The target is the ribosomal protein L51/S25/CI-B8 domain protein from Oligohymenophorea.

Target sequence: MSSWQKLIGTNLRELRFVFCQNSQRSLGLRNYIAKNYWNLKNQNPNFPLIVRECEEADPYIIARYQYGVEKKAFAANNNEAEIENIIKTLVEQSNKVNNQMQK

Starting nanobody, numbered sequentially like the target: EVQLLESGGGEVQPGGSLRLSCAASGFTFSDNYMSWYRQAPGKQREWVSTISDGGSIFYAESVKGRFTISRDNAKNTLYLQMSSLRAEDTAVYYCAKLTEGMDGDGETLLYYYWGQGTLVTVKP

Co-folded model of the target and the binder:
Amino acid sequence: MSSWQKLIGTNLRELRFVFCQNSQRSLGLRNYIAKNYWNLKNQNPNFPLIVRECEEADPYIIARYQYGVEKKAFAANNNEAEIENIIKTLVEQSNKVNNQMQK
Amino acid sequence: EVQLLESGGGEVQPGGSLRLSCAASGFTFSDNYMSWYRQAPGKQREWVSTISDGGSIFYAESVKGRFTISRDNAKNTLYLQMSSLRAEDTAVYYCAKLTEGMDGDGETLLYYYWGQGTLVTVKP
């Protein structure tokens, strides 16, 4: 179990997943969510993990940080490992983002 | 500036082997997941393999048992050892990593960056 997963609710204010329910371009993101949503939710029970299925949507992962700052990651044609890397990166960037806003 | 330079492509017969290399610079290589993608003529780019910063390895089903990804953090180099090559493996192969840039609205956008690619041709 990865240590960064426990930090999602500490480091972020919200995590949104946007994708098309049927497209091949979104398959990796859909599969990642299908396999991992409840594990992430159980480790961060009060944290908003938001899943939005939209017809013909490009797949994106959006993190919201302190002070309303958002970062968006393009997730098309990415597999589960690459989706994990995106989420880990978003979680690990929180100190940089939050410190910049407090200046 | 992030740079990814693939090499090692060429022509081989079915059943042959090639080793691809990707020289990386402009970022802390050891802290990054590294991936291989490929694009056959007239097809969408498809994922091949990924190796994490911690050494965990993932393969597309179509290449499992035939391809081996590895990395040398001291040389900032990613490798793909390909064996038992088939005609359907013919493609331009790309090294890729997650990169941070800006979208058209000036907001941060994370996306995968690809190198120039190296051509692998498996003759029929």
């Amino acid at each position: 179990m990865s240590s960064w997963q426990k930090l999602i609710g500490t480091n972020l204010r919200e995590l949104r997943f946007v994708f098309c329910q049927n497209s091949q371009r979104s398959l990796g993101l859909r599969n990642y969510i299908a396999k991992n949503y409840w594990n992430l939710k159980n480790q961060n029970p009060n944290f908003p993990l938001i899943v939005r299925e939209c017809e013909e949507a490009d797949p994106y992962i959006i993190a919201r940080y302190q002070y309303g700052v958002e970062k968006k990651a393009f997730a098309a044609n990415n597999n589960e490992a690459e989706i994990e890397n995106i989420i880990k990166t978003l979680v690990e960037q929180s100190n940089k983002v939050n410190n910049q806003m407090q200046k | 500036e992030v740079q990814l330079l693939e090499s090692g492509g060429g022509e081989v017969q079915p059943g042959g082997s090639l080793r691809l290399s990707c020289a990386a610079s402009g970022f802390t290589f050891s802290d990054n997941y590294m991936s291989w993608y490929r694009q056959a003529p007239g097809k969408q780019r498809e994922w091949v393999s990924t190796i994490s910063d911690g050494g965990s390895i993932f393969y597309a089903e179509s290449v499992k048992g035939r391809f081996t990804i590895s990395r040398d953090n001291a040389k900032n180099t990613l490798y793909l050892q390909m064996s038992s090559l088939r005609a359907e493996d013919t493609a331009v192969y790309y090294c890729a990593k997650l990169t941070e840039g800006m979208d058209g609205d000036g907001e941060t956008l994370l996306y995968y960056y690809w190198g120039q690619g190296t051509l692998v041709t498996v003759k029929p």

Every structure and outcome here is computed, and none has been measured.

## Step 1

The nanobody substitutions p.Phe58Gln, p.Leu98Phe and p.Met102Tyr together greatly underperform the starting design in silico. Of the original residues, only Leu98 in CDR3 makes steady contact, lying against target helix residues Asn85, Ile86 and Thr89. Phenylalanine may be too bulky there, but the variant has no reliable pose to confirm this. The start remains the incumbent, the best design so far.

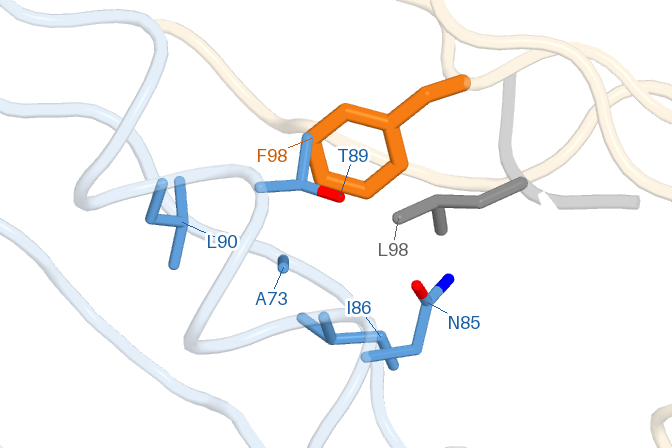
Binder p.Leu98Phe near target Asn85, Ile86 and Thr89, with the old side chain gray, the new one orange and target residues blue. Only one of the repeated predictions is pictured each time, with dashes for its possible hydrogen bonds; the text goes by what most predictions agree on, which may be fewer bonds.

## Step 2

With p.Leu110Val alone, the nanobody is expected to be a weaker binder. Its Leu110 forms backbone-to-backbone hydrogen bonds with target strand residues Lys72 and Phe74, and rests against target Ala73 and Thr89. Valine's contacts are uncertain, but its shorter side chain probably fills this space between strand and helix less well.

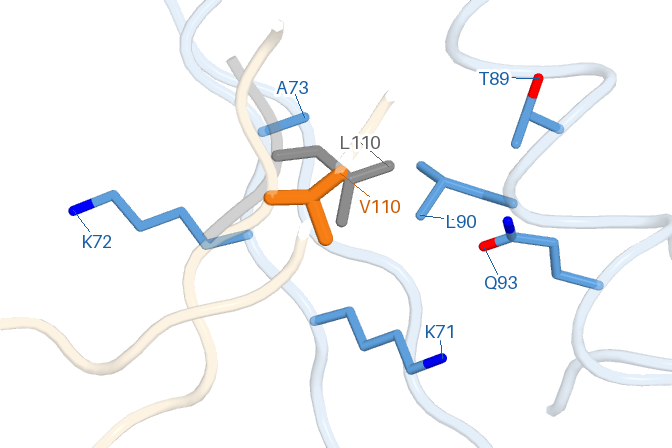
Binder p.Leu110Val beside target Lys72, Ala73 and Thr89.

## Step 3

Combining p.Leu98His, p.Leu109Tyr and p.Tyr112Ile gives a much weaker predicted binder. In the incumbent, Leu109 leans on target Lys72, while Tyr112 covers target Asn78, Glu82 and Ile86. Placing a polar histidine against target Ile86 is one plausible cost, although no dependable complex emerges and the effects cannot be separated.

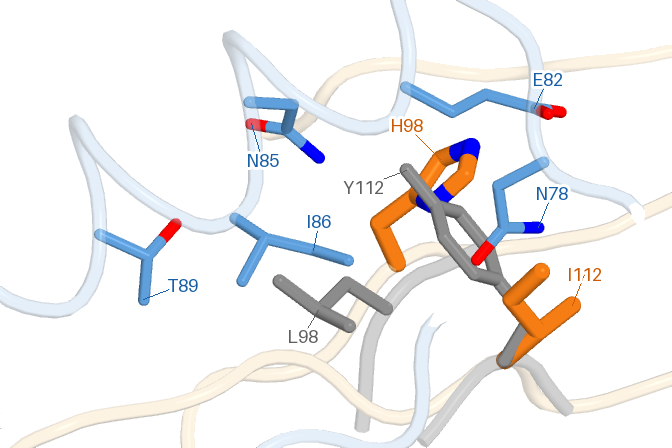
Binder p.Tyr112Ile and p.Leu98His, overlaid on the incumbent's pose, near target Glu82, Ile86 and Thr89.

## Step 4

The pair p.Thr50Arg and p.Leu110Asn underperforms by a wide margin in silico. Binder Thr50 only grazes target Glu82, and whether arginine could pair with that acid is unresolved. Asparagine puts a polar amide where leucine met target Ala73 and Thr89, which may sacrifice hydrophobic packing.

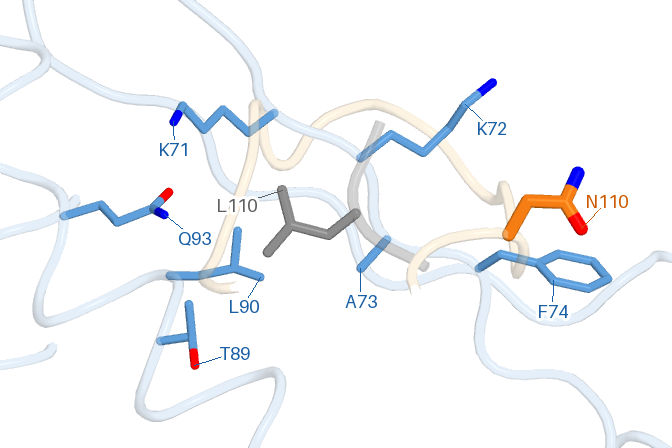
Binder p.Leu110Asn, overlaid on the incumbent's pose, near target Ala73, Phe74 and Thr89.

## Step 5

A far weaker binder is expected from p.Leu98Thr with p.Thr108Glu. The incumbent's Thr108 sits against target Lys71, so glutamate looks electrostatically reasonable, but no trustworthy pose supports a salt bridge. Threonine at binder position 98 offers the target helix less nonpolar surface than leucine, which could outweigh any gain.

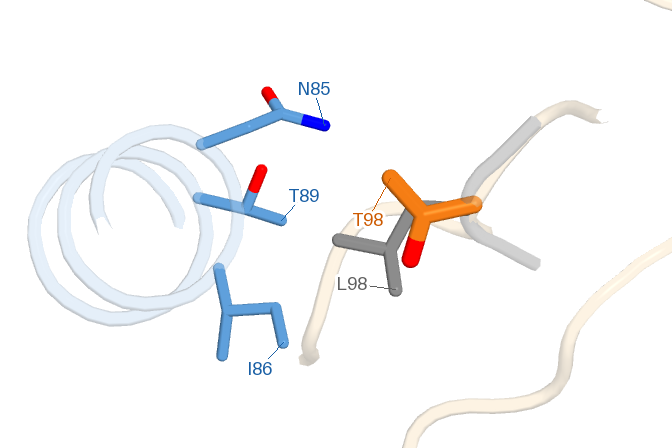
Binder p.Leu98Thr, overlaid on the incumbent's pose, near target Asn85, Ile86 and Thr89.

## Step 6

The variant carrying p.Asp53Asn and p.Asp103Arg greatly underperforms in silico. Binder Asp53 forms a salt bridge with target Lys88, and binder Asp103 brushes target Lys72. The new arrangement is uncertain, but neutralizing one acid and reversing the other's charge should suit these lysines poorly.

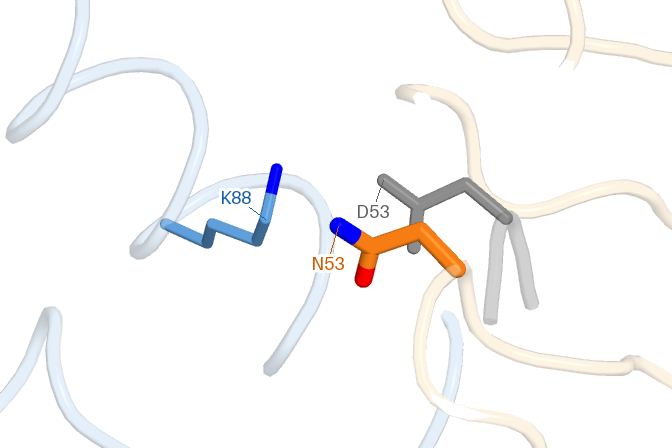
Binder p.Asp53Asn beside target Lys88.

## Step 7

Together, p.Ile57Thr and p.Met102Tyr far outperform the incumbent in silico, and both are carried forward. Neither position touches the target steadily, before or after, so their contacts do not explain the gain, and neither earns sole credit. Tyr102 also appears in step 1: belonging to a losing combination does not rule a substitution out.

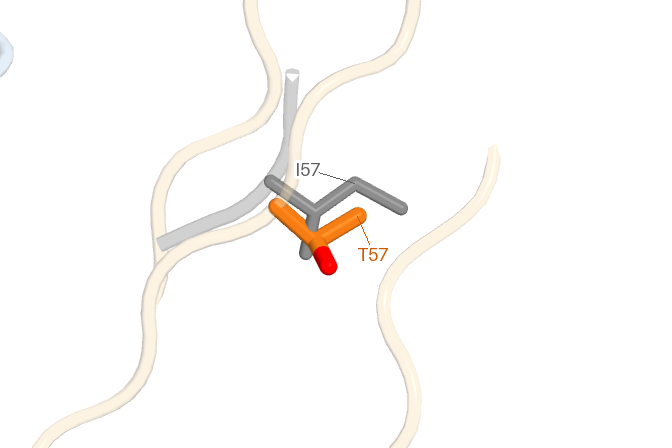
Binder p.Ile57Thr, with no target residue close enough to draw.

## Step 8

Adding p.Ser35Lys, p.Leu98Thr and p.Tyr112Arg is expected to make a much weaker binder than the new incumbent. There, Ser35 hydrogen-bonds to target Glu82, and Tyr112 keeps its packing while now hydrogen-bonding to target Asn85. The variant cannot be placed with confidence. Its long cationic side chains may fit poorly despite the nearby acid, and Leu98 is again lost.

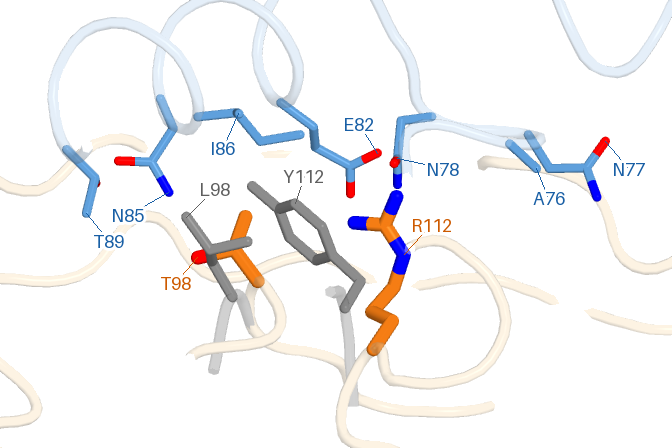
Binder p.Tyr112Arg and p.Leu98Thr, overlaid on the incumbent's pose, near target Glu82, Asn85 and Ile86.

## Step 9

With p.Tyr33Met, p.Phe58Leu and p.Tyr112Gln, the design underperforms severely in silico. The incumbent's Tyr33 hydrogen-bonds to target Glu84 and lies on target Asn85, while its Phe58 meets target Ala81. Replacing three aromatic residues along one helix plausibly removes too much packing, though the replacements' contacts are unknown.

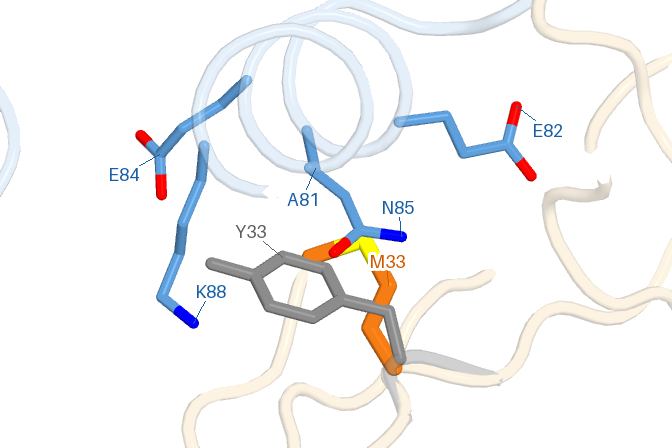
Binder p.Tyr33Met, overlaid on the incumbent's pose, near target Glu84 and Asn85.

## Step 10

The set p.Tyr33Met, p.Glu100Gln and p.Thr108Ala is expected to bind far more weakly. Binder Thr108 now makes only glancing contact, but binder Glu100 holds a salt bridge to target Lys71. With no credible pose, chemistry is the only guide: glutamine lacks the charge for that bridge, and methionine lacks tyrosine's hydrogen-bonding hydroxyl.

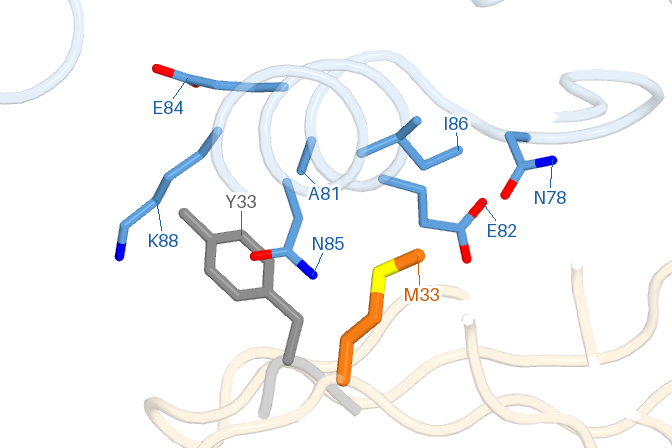
Binder p.Tyr33Met near target Glu84, Asn85 and Lys88.

## Step 11

The combination of p.Phe58Asp, p.Leu109Tyr and p.Tyr112Ile outperforms in silico and becomes the incumbent. Binder position 58 trades packing on target Ala81 for a faint contact with target Lys88. Binder Tyr109 rests on target Phe74, an aromatic partner, where leucine met Lys72 and Ala73. Binder Ile112 still covers target Glu82 and Ile86, but gives up Asn78 and the hydrogen bond to Asn85.

The whole pose shifts. Binder Tyr33 moves from target Glu84 and Asn85 to Thr89 and Glu92, binder Asp31 gains a backbone hydrogen bond to target Lys96, and binder Ser35 releases target Glu82. No single substitution can claim the gain. Two also appear in step 3, which casts suspicion on p.Leu98His there, although the backgrounds differ.

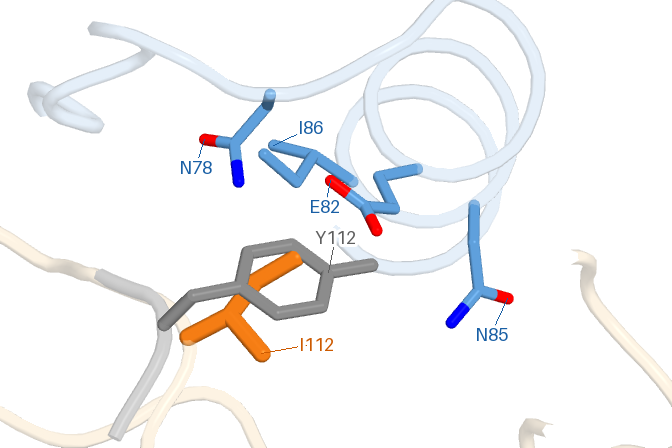
Binder p.Tyr112Ile near target Asn78, Glu82, Asn85 and Ile86.

## Step 12

Introducing p.Asp31Asn, p.Tyr33Ile and p.Leu98Phe yields a much weaker predicted binder, with no settled pose. Asparagine could in principle keep the backbone bond to target Lys96. Isoleucine, however, cannot reproduce Tyr33's hydrogen bond to target Glu92, and phenylalanine may crowd target Thr89, where the binder's Leu98 now rests.

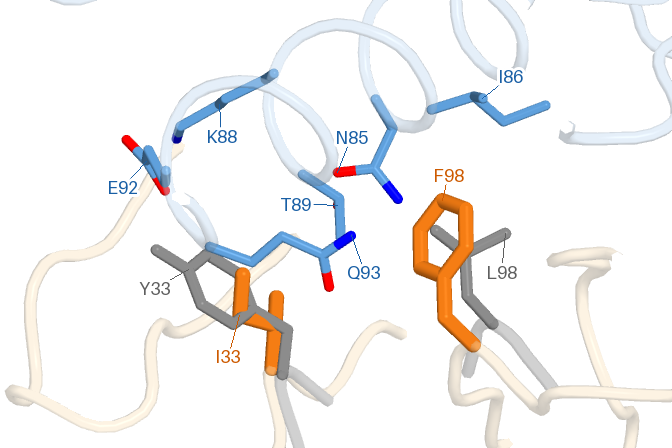
Binder p.Tyr33Ile and p.Leu98Phe near target Thr89 and Glu92.

## Step 13

In silico, p.Tyr102Arg with p.Tyr111Thr underperforms heavily. Binder Tyr102 has no steady target partner, and binder Tyr111 only skims target Phe74, so contacts explain little. These tyrosines might support the shape of CDR3, but the variant's geometry is too uncertain to tell.

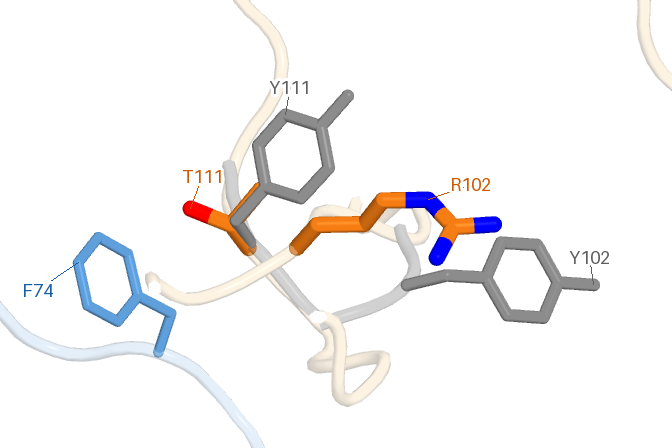
Binder p.Tyr111Thr and p.Tyr102Arg, shown with target Phe74.

## Step 14

On its own, p.Ser35Asn is expected to give a stronger binder, and it joins the incumbent. Ser35 hydrogen-bonds to target Asn85 in the shifted pose, and asparagine keeps that partner. Its longer side chain, with an amide that both donates and accepts, may make the bond with better geometry.

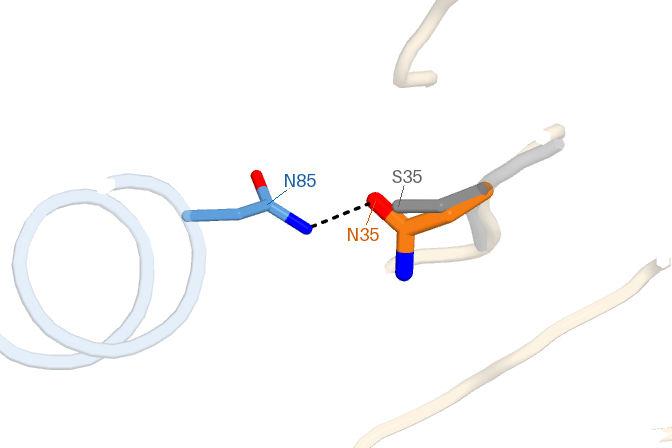
Binder p.Ser35Asn beside target Asn85.

## Step 15

The single substitution p.Tyr111Val greatly underperforms in silico. Although binder Tyr111 only just reaches target Phe74, replacing it leaves no convincing complex. As in step 13, a small β-branched residue replaces the ring, which may disturb the loop next to the binder's strand-pairing Leu110.

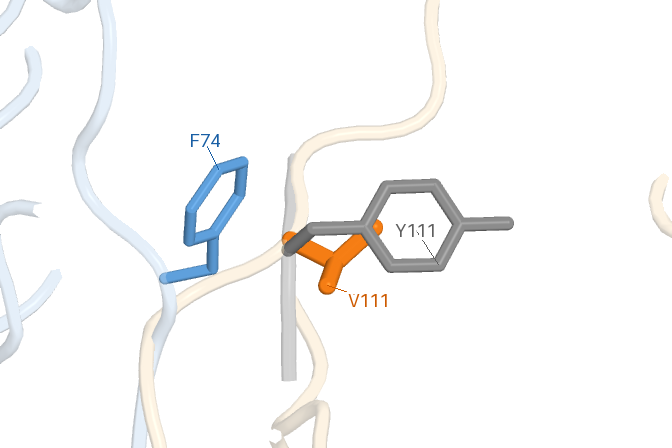
Binder p.Tyr111Val, overlaid on the incumbent's pose, near target Phe74.

## Step 16

With p.Asp58Asn, p.Leu110Asp and p.Ile112Leu, a far weaker binder is expected. In the incumbent, Asp58 lies against target Lys88, Leu110 against target Ala73, and Ile112 against target Glu82 and Ile86. The new contacts are unresolved, but a charge in Leu110's nonpolar site is a likely cost, consistent with steps 2 and 4.

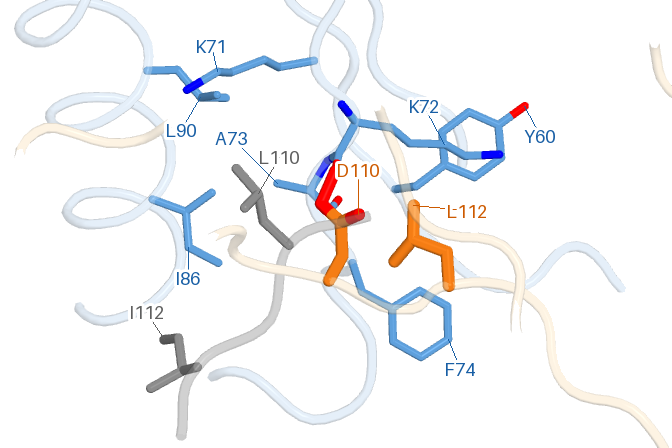
Binder p.Leu110Asp and p.Ile112Leu near target Ala73, Phe74 and Ile86.

## What the predictions favor

The best design comes from step 14 and far outperforms the start in silico, with a confidently modelled interface. It carries p.Ser35Asn, p.Ile57Thr, p.Phe58Asp, p.Met102Tyr, p.Leu109Tyr and p.Tyr112Ile.

Final sequence: EVQLLESGGGEVQPGGSLRLSCAASGFTFSDNYMNWYRQAPGKQREWVSTISDGGSTDYAESVKGRFTISRDNAKNTLYLQMSSLRAEDTAVYYCAKLTEGYDGDGETYLYIYWGQGTLVTVKP

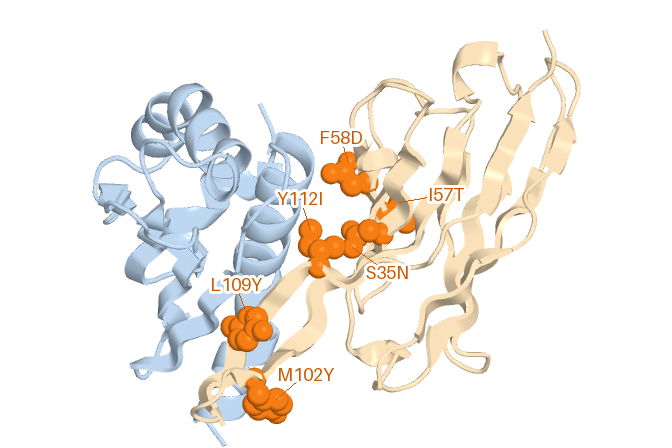
The final complex, with the target pale blue, the binder pale orange and side chains that differ from the start as orange spheres.

Along the target strand, the predictions favor leucine at binder position 110, pairing its backbone with target Lys72 and Phe74. In the best design, tyrosines flank it, and hydrophobic Leu98 and Ile112 cover the target helix around Ile86.

Polar partners surround this core. Binder Asn35, preferred over serine, joins Tyr37 and Thr50 in hydrogen-bonding to target Asn85, while binder Tyr33 bonds to target Glu92. Salt bridges link binder Asp31 and Asp53 to target Lys96, binder Glu100 to target Lys71, and binder Arg45 to target Glu82. The binder's Thr57 and Tyr102 are favored as a pair, despite lacking steady contacts.

The predictions argue most directly against valine at binder position 110 or 111. Replacing the binder's Leu98 or Tyr33, making position 110 polar, and neutralizing its lysine-facing acids also look unfavorable, though that evidence comes only from combined substitutions.